The surface this antibody Fv covers is mostly helical, with greasy side chains lying among lysines and glutamates and a strand tyrosine to one side. It belongs to a DUF4304 domain-containing protein from Roseburia inulinivorans. All structures and outcomes here are computed, with no measurements behind them.

The target: MNNTEFKKIVQEITSKYGFMYCKKNYYYNSDKIIVVINLQKSNFDNSYYINYGFYVKDIHNDLQYPKNNECDITGRFLNETNKGIYQLDTMNAEELVVSLEKNILNSTTVSPIT

The starting binder: VH: QVQLQESGPGLVKPSETLSLTCTVSGGSISRQFYDWGWIRQPPGKGLEWIGSIFNLKTTTYNPSLKSRVTISVDTSKNQFSLKMNSMTAADTAVYYCARLQSGPGLSPSGDSDYYKDYWGQGTLVTVSS VL: QSALTQPPSVSGAPGQRVAISCTGSSANPGSLIVTHWYQQLPRTAPKLLIYGFGRRASGVPDRFSGSQSGTSASLVITGLQPEDEADYFCQSLDIFSNVRVFGTGTKVTVL

In silico complex, binder last:
Amino acid sequence: MNNTEFKKIVQEITSKYGFMYCKKNYYYNSDKIIVVINLQKSNFDNSYYINYGFYVKDIHNDLQYPKNNECDITGRFLNETNKGIYQLDTMNAEELVVSLEKNILNSTTVSPIT
Amino acid sequence: QVQLQESGPGLVKPSETLSLTCTVSGGSISRQFYDWGWIRQPPGKGLEWIGSIFNLKTTTYNPSLKSRVTISVDTSKNQFSLKMNSMTAADTAVYYCARLQSGPGLSPSGDSDYYKDYWGQGTLVTVSS
Amino acid sequence: QSALTQPPSVSGAPGQRVAISCTGSSANPGSLIVTHWYQQLPRTAPKLLIYGFGRRASGVPDRFSGSQSGTSASLVITGLQPEDEADYFCQSLDIFSNVRVFGTGTKVTVL
Repeated sequence: MNNTEFKKIVQEITSKYGFMYCKKNYYYNSDKIIVVINLQKSNFDNSYYINYGFYVKDIHNDLQYPKNNECDITGRFLNETNKGIYQLDTMNAEELVVSLEKNILNSTTVSPIT
Repeated sequence: QVQLQESGPGLVKPSETLSLTCTVSGGSISRQFYDWGWIRQPPGKGLEWIGSIFNLKTTTYNPSLKSRVTISVDTSKNQFSLKMNSMTAADTAVYYCARLQSGPGLSPSGDSDYYKDYWGQGTLVTVSS
Repeated sequence: QSALTQPPSVSGAPGQRVAISCTGSSANPGSLIVTHWYQQLPRTAPKLLIYGFGRRASGVPDRFSGSQSGTSASLVITGLQPEDEADYFCQSLDIFSNVRVFGTGTKVTVL
């Protein structure tokens, strides 16, 4: 798949699960945490890293749009083979959607903090 | 475990509004990313999805019914409801409420209940005319 | 009126293989469709068999399998058992729009 298809699928799936795109990141804002998703494109090949962060509201002063480095817990989404990289040349839309849904559900329903 | 139960009138006059309620027990409808839906089945015929509410926020309706259907939620009672206007004899059916599987997903941490569907037993609604 | 097309009935002897087709899903450009399969025993609510891209629901025997290609889907029952006599419905789900469409239903008869 190409960059346009990849970004479209990410936008559609994050939107379905209550994320809002703002300041070049995707934000899921709940009562106790903010989940941050950041797309990082490789400079050398047709790959992306999908970086996430958890921002715990109870221990901070109301930052609305935390960057990943301002989050309390950070990591990367894992693809279907448990690798932290999304290689667009070898991936189809089905594989991406399954991976996104799994990682998003993990980060919003069974968060390490909640 | 999660159980769903439909309640409402079994008989509706033509042109009137059907109002059904689904009561959820053994689990919370406020748990995120569930799709709570209404499905009907005319006697001896197939299933028809009426509409559903995803994540208690996004309501989607069958395009052929959209003009006369409203789905709503009452989180304080752990219930969701169907209103269908302008009932006709063609609307006579068994009406089910359900928690529907909403995507291709895997269990996010081995939570097998997350991907289970749950259905009420169904309630027959007859439109007398 | 946009029900998916299924054969009205299929039949087989115990131990045989039967297949149920589901056609007519209409994906808008840029949508992504998954096909669910439901079993309905007489006078009971439907039960999920297959969801997503062919995943088996909990407690469903592995003789049930689903596959999907383009606008077509198929449910296959191998080793047909008397208890498999039921109505079977496909359902398309547009993952992006959340719109669902049931198929017309197939009665499986075990001879």

H: and L: mark the binder's heavy and light chains, and unprefixed residues are the target's. Numbering is sequential along each chain. Each variant is built on, and compared with, the current lead, initially the starting binder.

We begin with H:P104A in CDR-H3, where the proline rests against V97, V98 and E101. Predicted binding improves greatly, and this becomes the current lead. The alanine backbone hydrogen-bonds to E101, H:L106 also meets E101, and L:N98 gains a hydrogen bond to K16. Proline has no backbone NH, so replacing it plausibly frees a donor for the glutamate.

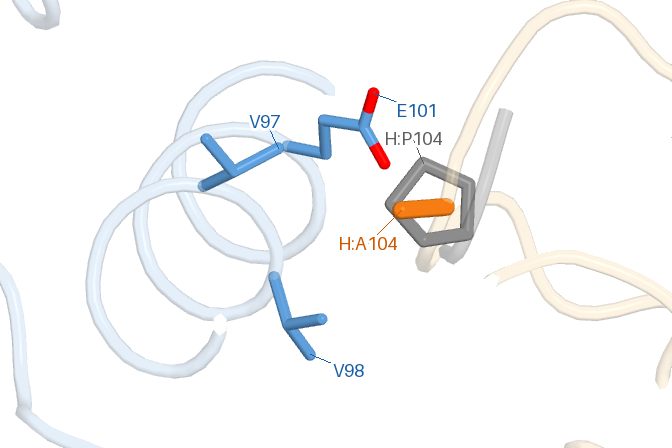
H:P104A beside V97, V98 and E101, with the old side chain gray, the new one orange and target residues blue. These views use one predicted model apiece and draw its polar contacts as dashes; the text counts only contacts that most of the models share.

H:Q32R+H:A104F replaces a CDR-H1 glutamine hydrogen-bonded to Y28, along with the new alanine. Given these edits, the binder is predicted to bind far worse. The complex cannot be placed with confidence, so there are no new contacts to interpret. Either larger side chain might crowd the interface.

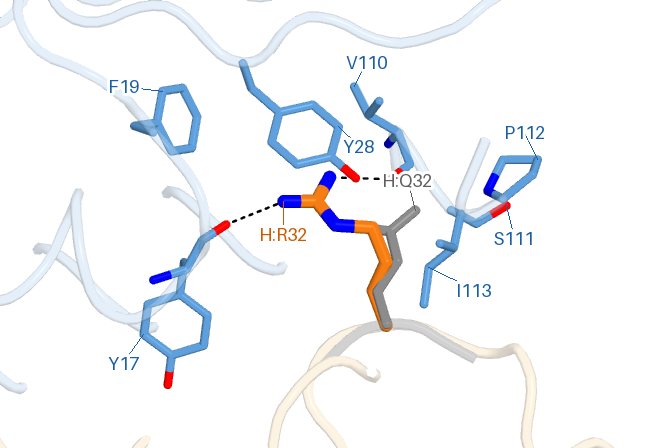
H:Q32R with nearby target residues including Y17, F19 and Y28.

In H:F54Y+L:G30N, the CDR-H2 phenylalanine lies against K16 and Y17, and the CDR-L1 glycine makes a backbone hydrogen bond to K8. This variant is expected to be looser than the current lead. The tyrosine hydrogen-bonds to the K16 backbone but lets go of Y17, the asparagine only grazes K8, and H:F33 loses Y28 and T108. Lost aromatic packing may outweigh the new bond, though either edit could be responsible.

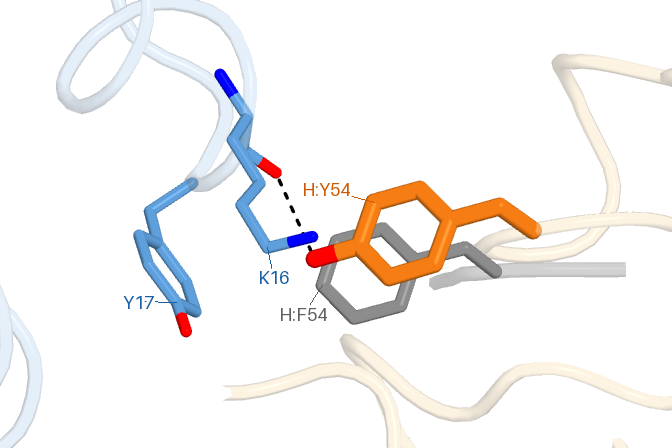
H:F54Y beside K16 and Y17.

H:L106V+L:R55L changes a CDR-H3 leucine nestled against Y17, E101 and L105, and a CDR-L2 arginine that brushes E80 and V98. According to the model, the pair decreases binding. The valine meets V98, E101 and K102, L:L55 has no lasting contact, and H:G105 loses its backbone bond to E101. Valine may be too short to reach Y17 and L105.

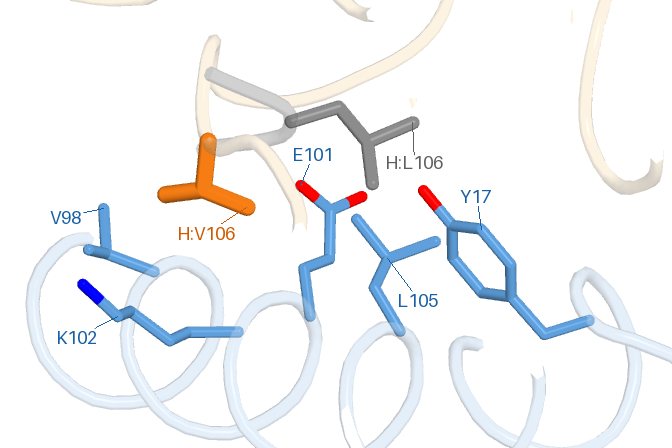
H:L106V among Y17, V98, E101, K102 and L105.

H:S102L+H:Y114F alters two CDR-H3 residues: a serine whose backbone bonds to K16, and a tyrosine touching T109. The resulting complex is predicted to be much looser. The leucine presses against K16 and Y17 without the backbone bond, the phenylalanine meets L105, and L:N98 loses its bond to K16 too. Extra bulk may disturb the polar contacts around this lysine.

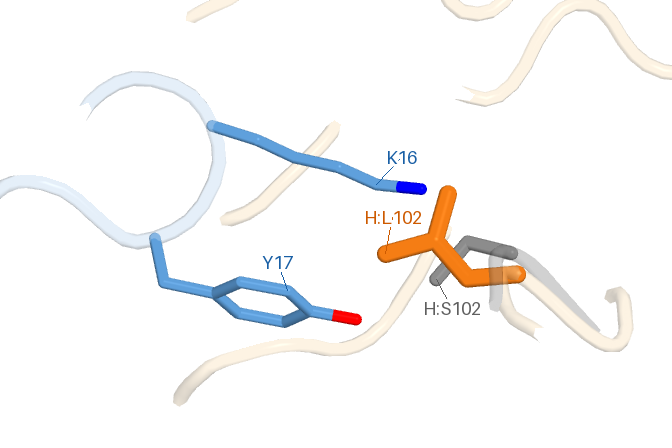
H:S102L beside K16 and Y17.

H:A104S+L:P29T adds a hydroxyl to the alanine bonded to E101 and replaces a CDR-L1 proline with no regular target contact. Predicted binding deteriorates. The serine keeps the backbone bond, adds its own bond to E101 and touches V98, but H:G105 and H:L106 lose their hold on E101. One new bond may come at its neighbors' expense, or the threonine, still out of contact, may alter its own loop.

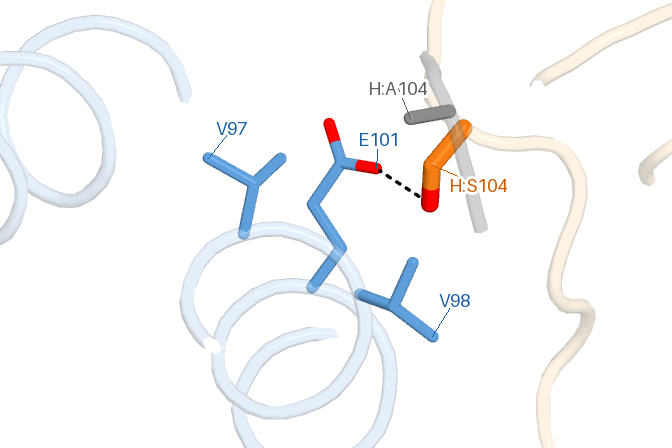
H:A104S beside V97, V98 and E101.

H:S102A+L:I95L edits a CDR-H3 serine and a CDR-L3 isoleucine, both of which hydrogen-bond to K16 through their backbones. With these edits the binder is predicted to bind better, and the pair is carried forward. Both bonds survive, so the serine hydroxyl appears dispensable. The contacts do not explain the gain or show which edit supplies it.

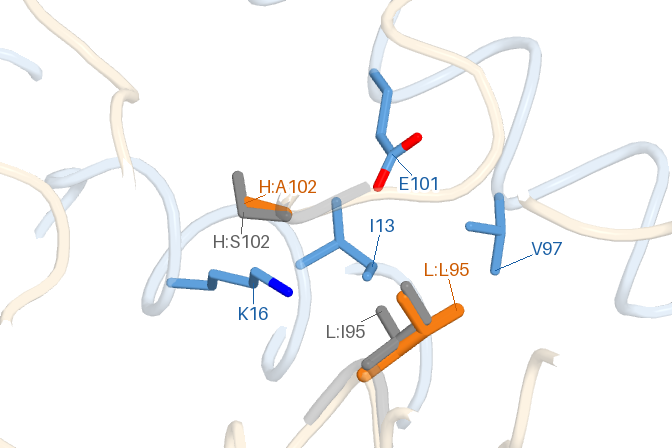
L:I95L and H:S102A with I13, K16, V97 and E101.

H:Y115D+L:T35Y replaces a CDR-H3 tyrosine that skims L105 and a CDR-L1 threonine with no persistent target contact. This variant is expected to be tighter, and it becomes the current lead. Neither new residue touches the target consistently. An indirect effect on loop shape is possible, but the contacts leave the result unexplained.

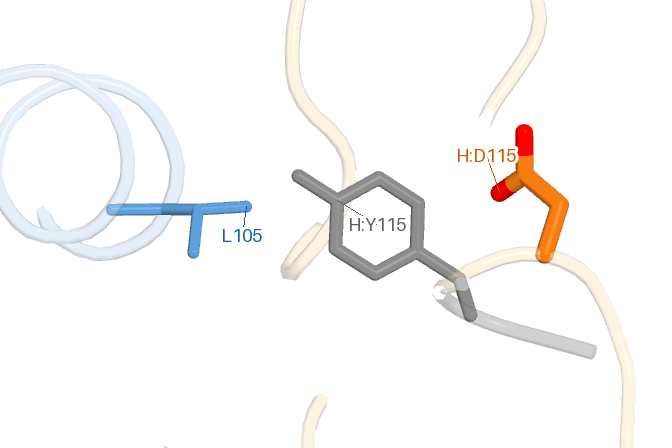
H:Y115D near L105.

H:F54L+L:N98G takes away the ring lying against K16 and Y17, and the CDR-L3 amide bonded to K16. In the model, binding decreases. The leucine retains only K16, the glycine offers the target nothing steady, and H:F33 loses Y28. Both aromatic packing and a lysine partner disappear, and either loss could matter.

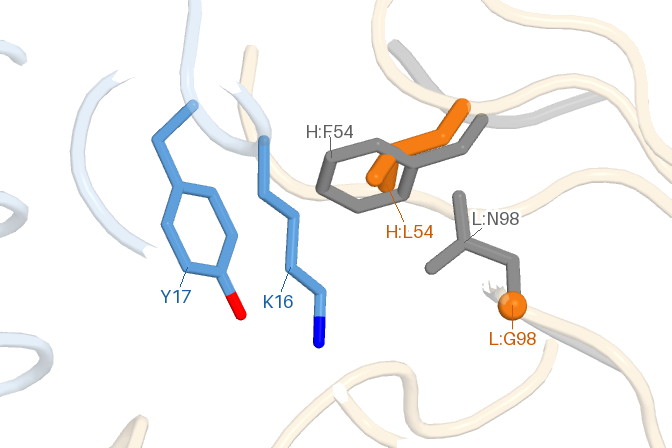
H:F54L and L:N98G with K16 and Y17.

In H:Q32L+H:G105M, the glutamine bonds to Y28 and touches T109, while the CDR-H3 glycine bonds to E101 through its backbone. The modelled complex is far looser than with the current lead. Leucine keeps T109 but cannot make the Y28 bond, and methionine keeps the E101 bond while adding V98. The binder shifts, and H:F33 loses I104. The missing amide or the added bulk may unseat it.

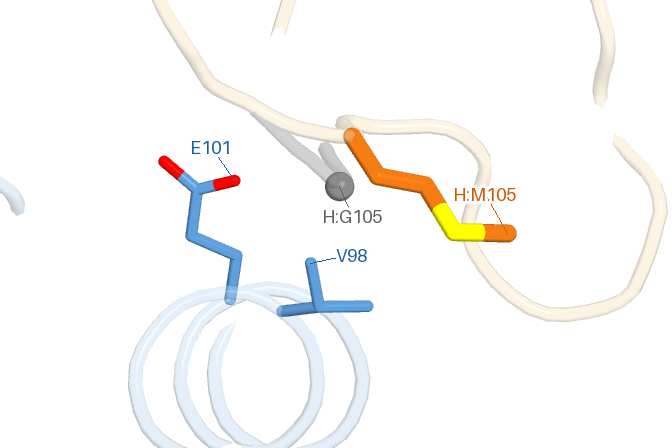
H:G105M beside V98 and E101.

H:G103W+L:L95F puts rings in place of a CDR-H3 glycine that lightly contacts Y17 and E101, and the leucine whose backbone bonds to K16. Predicted binding deteriorates sharply. The tryptophan reaches L105, and the phenylalanine covers I13, K16, V97 and E101 without the backbone bond. The binder moves, pulling H:F33 off Y28 and I104, and H:L106 off Y17. The rings seem to make room by displacing existing contacts.

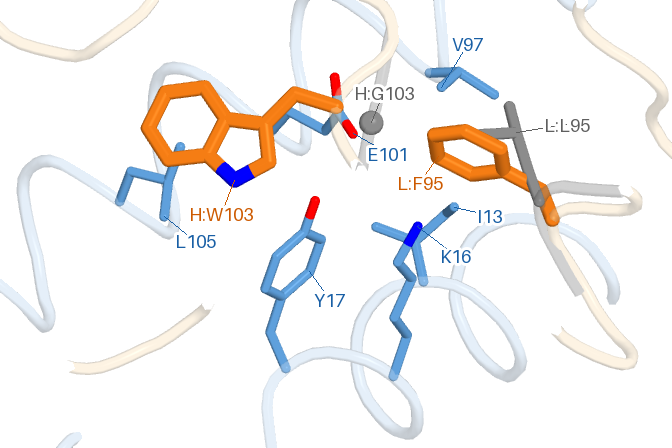
L:L95F and H:G103W with I13, K16, Y17, V97, E101 and L105.

H:F54Y now appears alone, again changing the ring against K16 and Y17. With this edit, the binder is predicted to bind worse. As before, tyrosine bonds to the K16 backbone and gives up Y17, while H:F33 loses I104 and L:F96 loses I13. Tyrosine and leucine both forfeit Y17, suggesting that this site suits a plain aromatic ring.

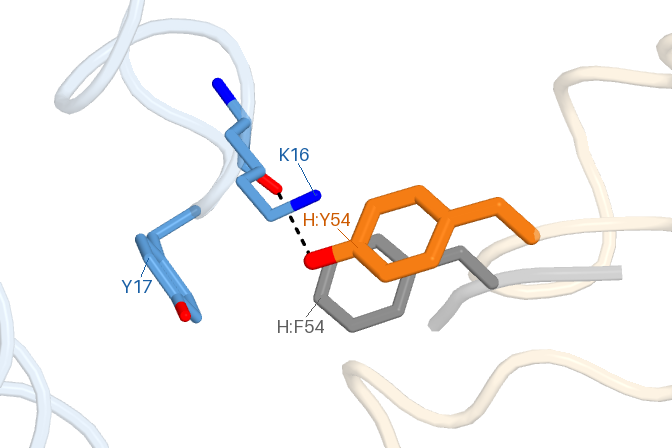
H:F54Y, as a single edit, beside K16 and Y17.

L:L95Y+L:F96I changes the leucine bonded to K16 and the adjacent phenylalanine, which spans I9, E12 and I13. This variant is expected to be looser than the current lead. Tyrosine lies against I13, K16 and E101 and hydrogen-bonds to E101, but the bonds to K16 from this position and L:N98 vanish. Isoleucine merely brushes E12. The new contacts apparently cannot repay the losses along this helix.

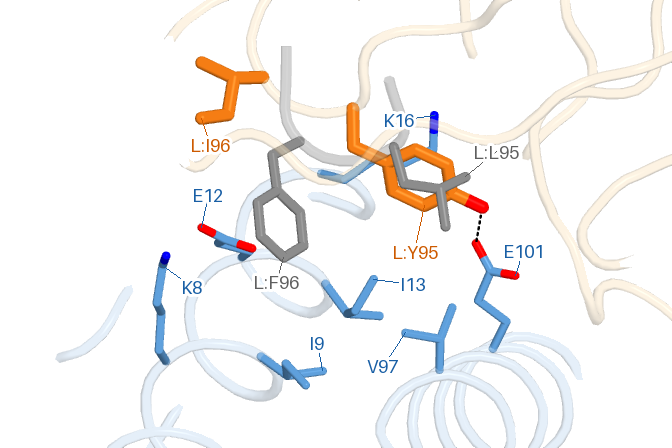
L:L95Y and L:F96I with K8, I9, E12, I13, K16, V97 and E101.

H:S107T adds a methyl group to a CDR-H3 serine in faint contact with K102 and L105. The model leaves binding about the same, and the serine stays. Threonine sits just as lightly on those residues, so the position probably contributes little.

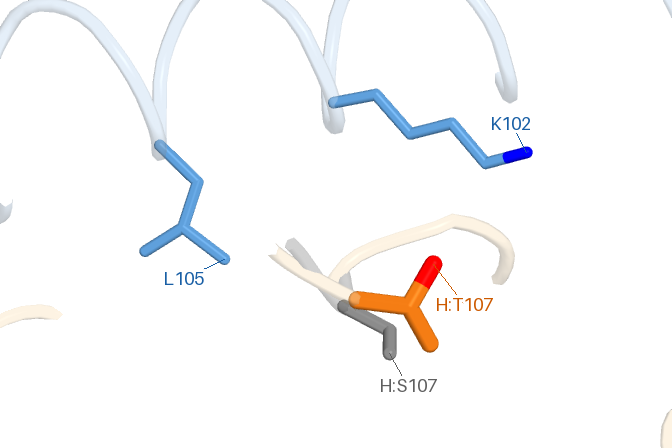
H:S107T near K102 and L105.

The best design overall carries H:S102A+H:P104A+H:Y115D+L:T35Y+L:I95L. It is predicted to bind far better than the starting binder, with a confidently modelled interface.

Its sequence: VH: QVQLQESGPGLVKPSETLSLTCTVSGGSISRQFYDWGWIRQPPGKGLEWIGSIFNLKTTTYNPSLKSRVTISVDTSKNQFSLKMNSMTAADTAVYYCARLQAGAGLSPSGDSDYDKDYWGQGTLVTVSS VL: QSALTQPPSVSGAPGQRVAISCTGSSANPGSLIVYHWYQQLPRTAPKLLIYGFGRRASGVPDRFSGSQSGTSASLVITGLQPEDEADYFCQSLDLFSNVRVFGTGTKVTVL

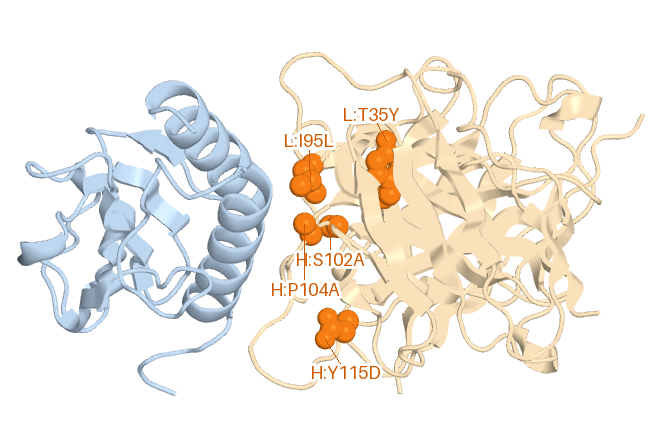
The final complex, with the target pale blue, the binder pale orange and side chains that differ from the start as orange spheres.

The predictions favor a binder that meets K16 and E101 largely with its backbone. H:A102 and L:L95 bond to K16 this way, helped by the amide of L:N98, while H:A104, H:G105 and H:L106 bond to E101. That arrangement appears to want small residues from H:102 to H:105 and an aliphatic side chain at L:95. Alanine at H:104 is the only gain traced to a single edit.

Around those bonds, the models favor nonpolar cover: H:F33 over Y17, Y28 and the helix around L105, H:F54 on K16 and Y17, H:L106 on Y17 and L105, and L:F96 on I9, E12 and I13. They also favor keeping H:Q32 for Y28 and L:G30 for K8, while H:107 accepts serine or threonine. The predictions argue against proline at H:104 and tyrosine at H:54. On the weaker evidence of paired edits, they also disfavor bulk in the small CDR-H3 stretch, rings at L:95, and new hydrogen bonds that displace existing contacts.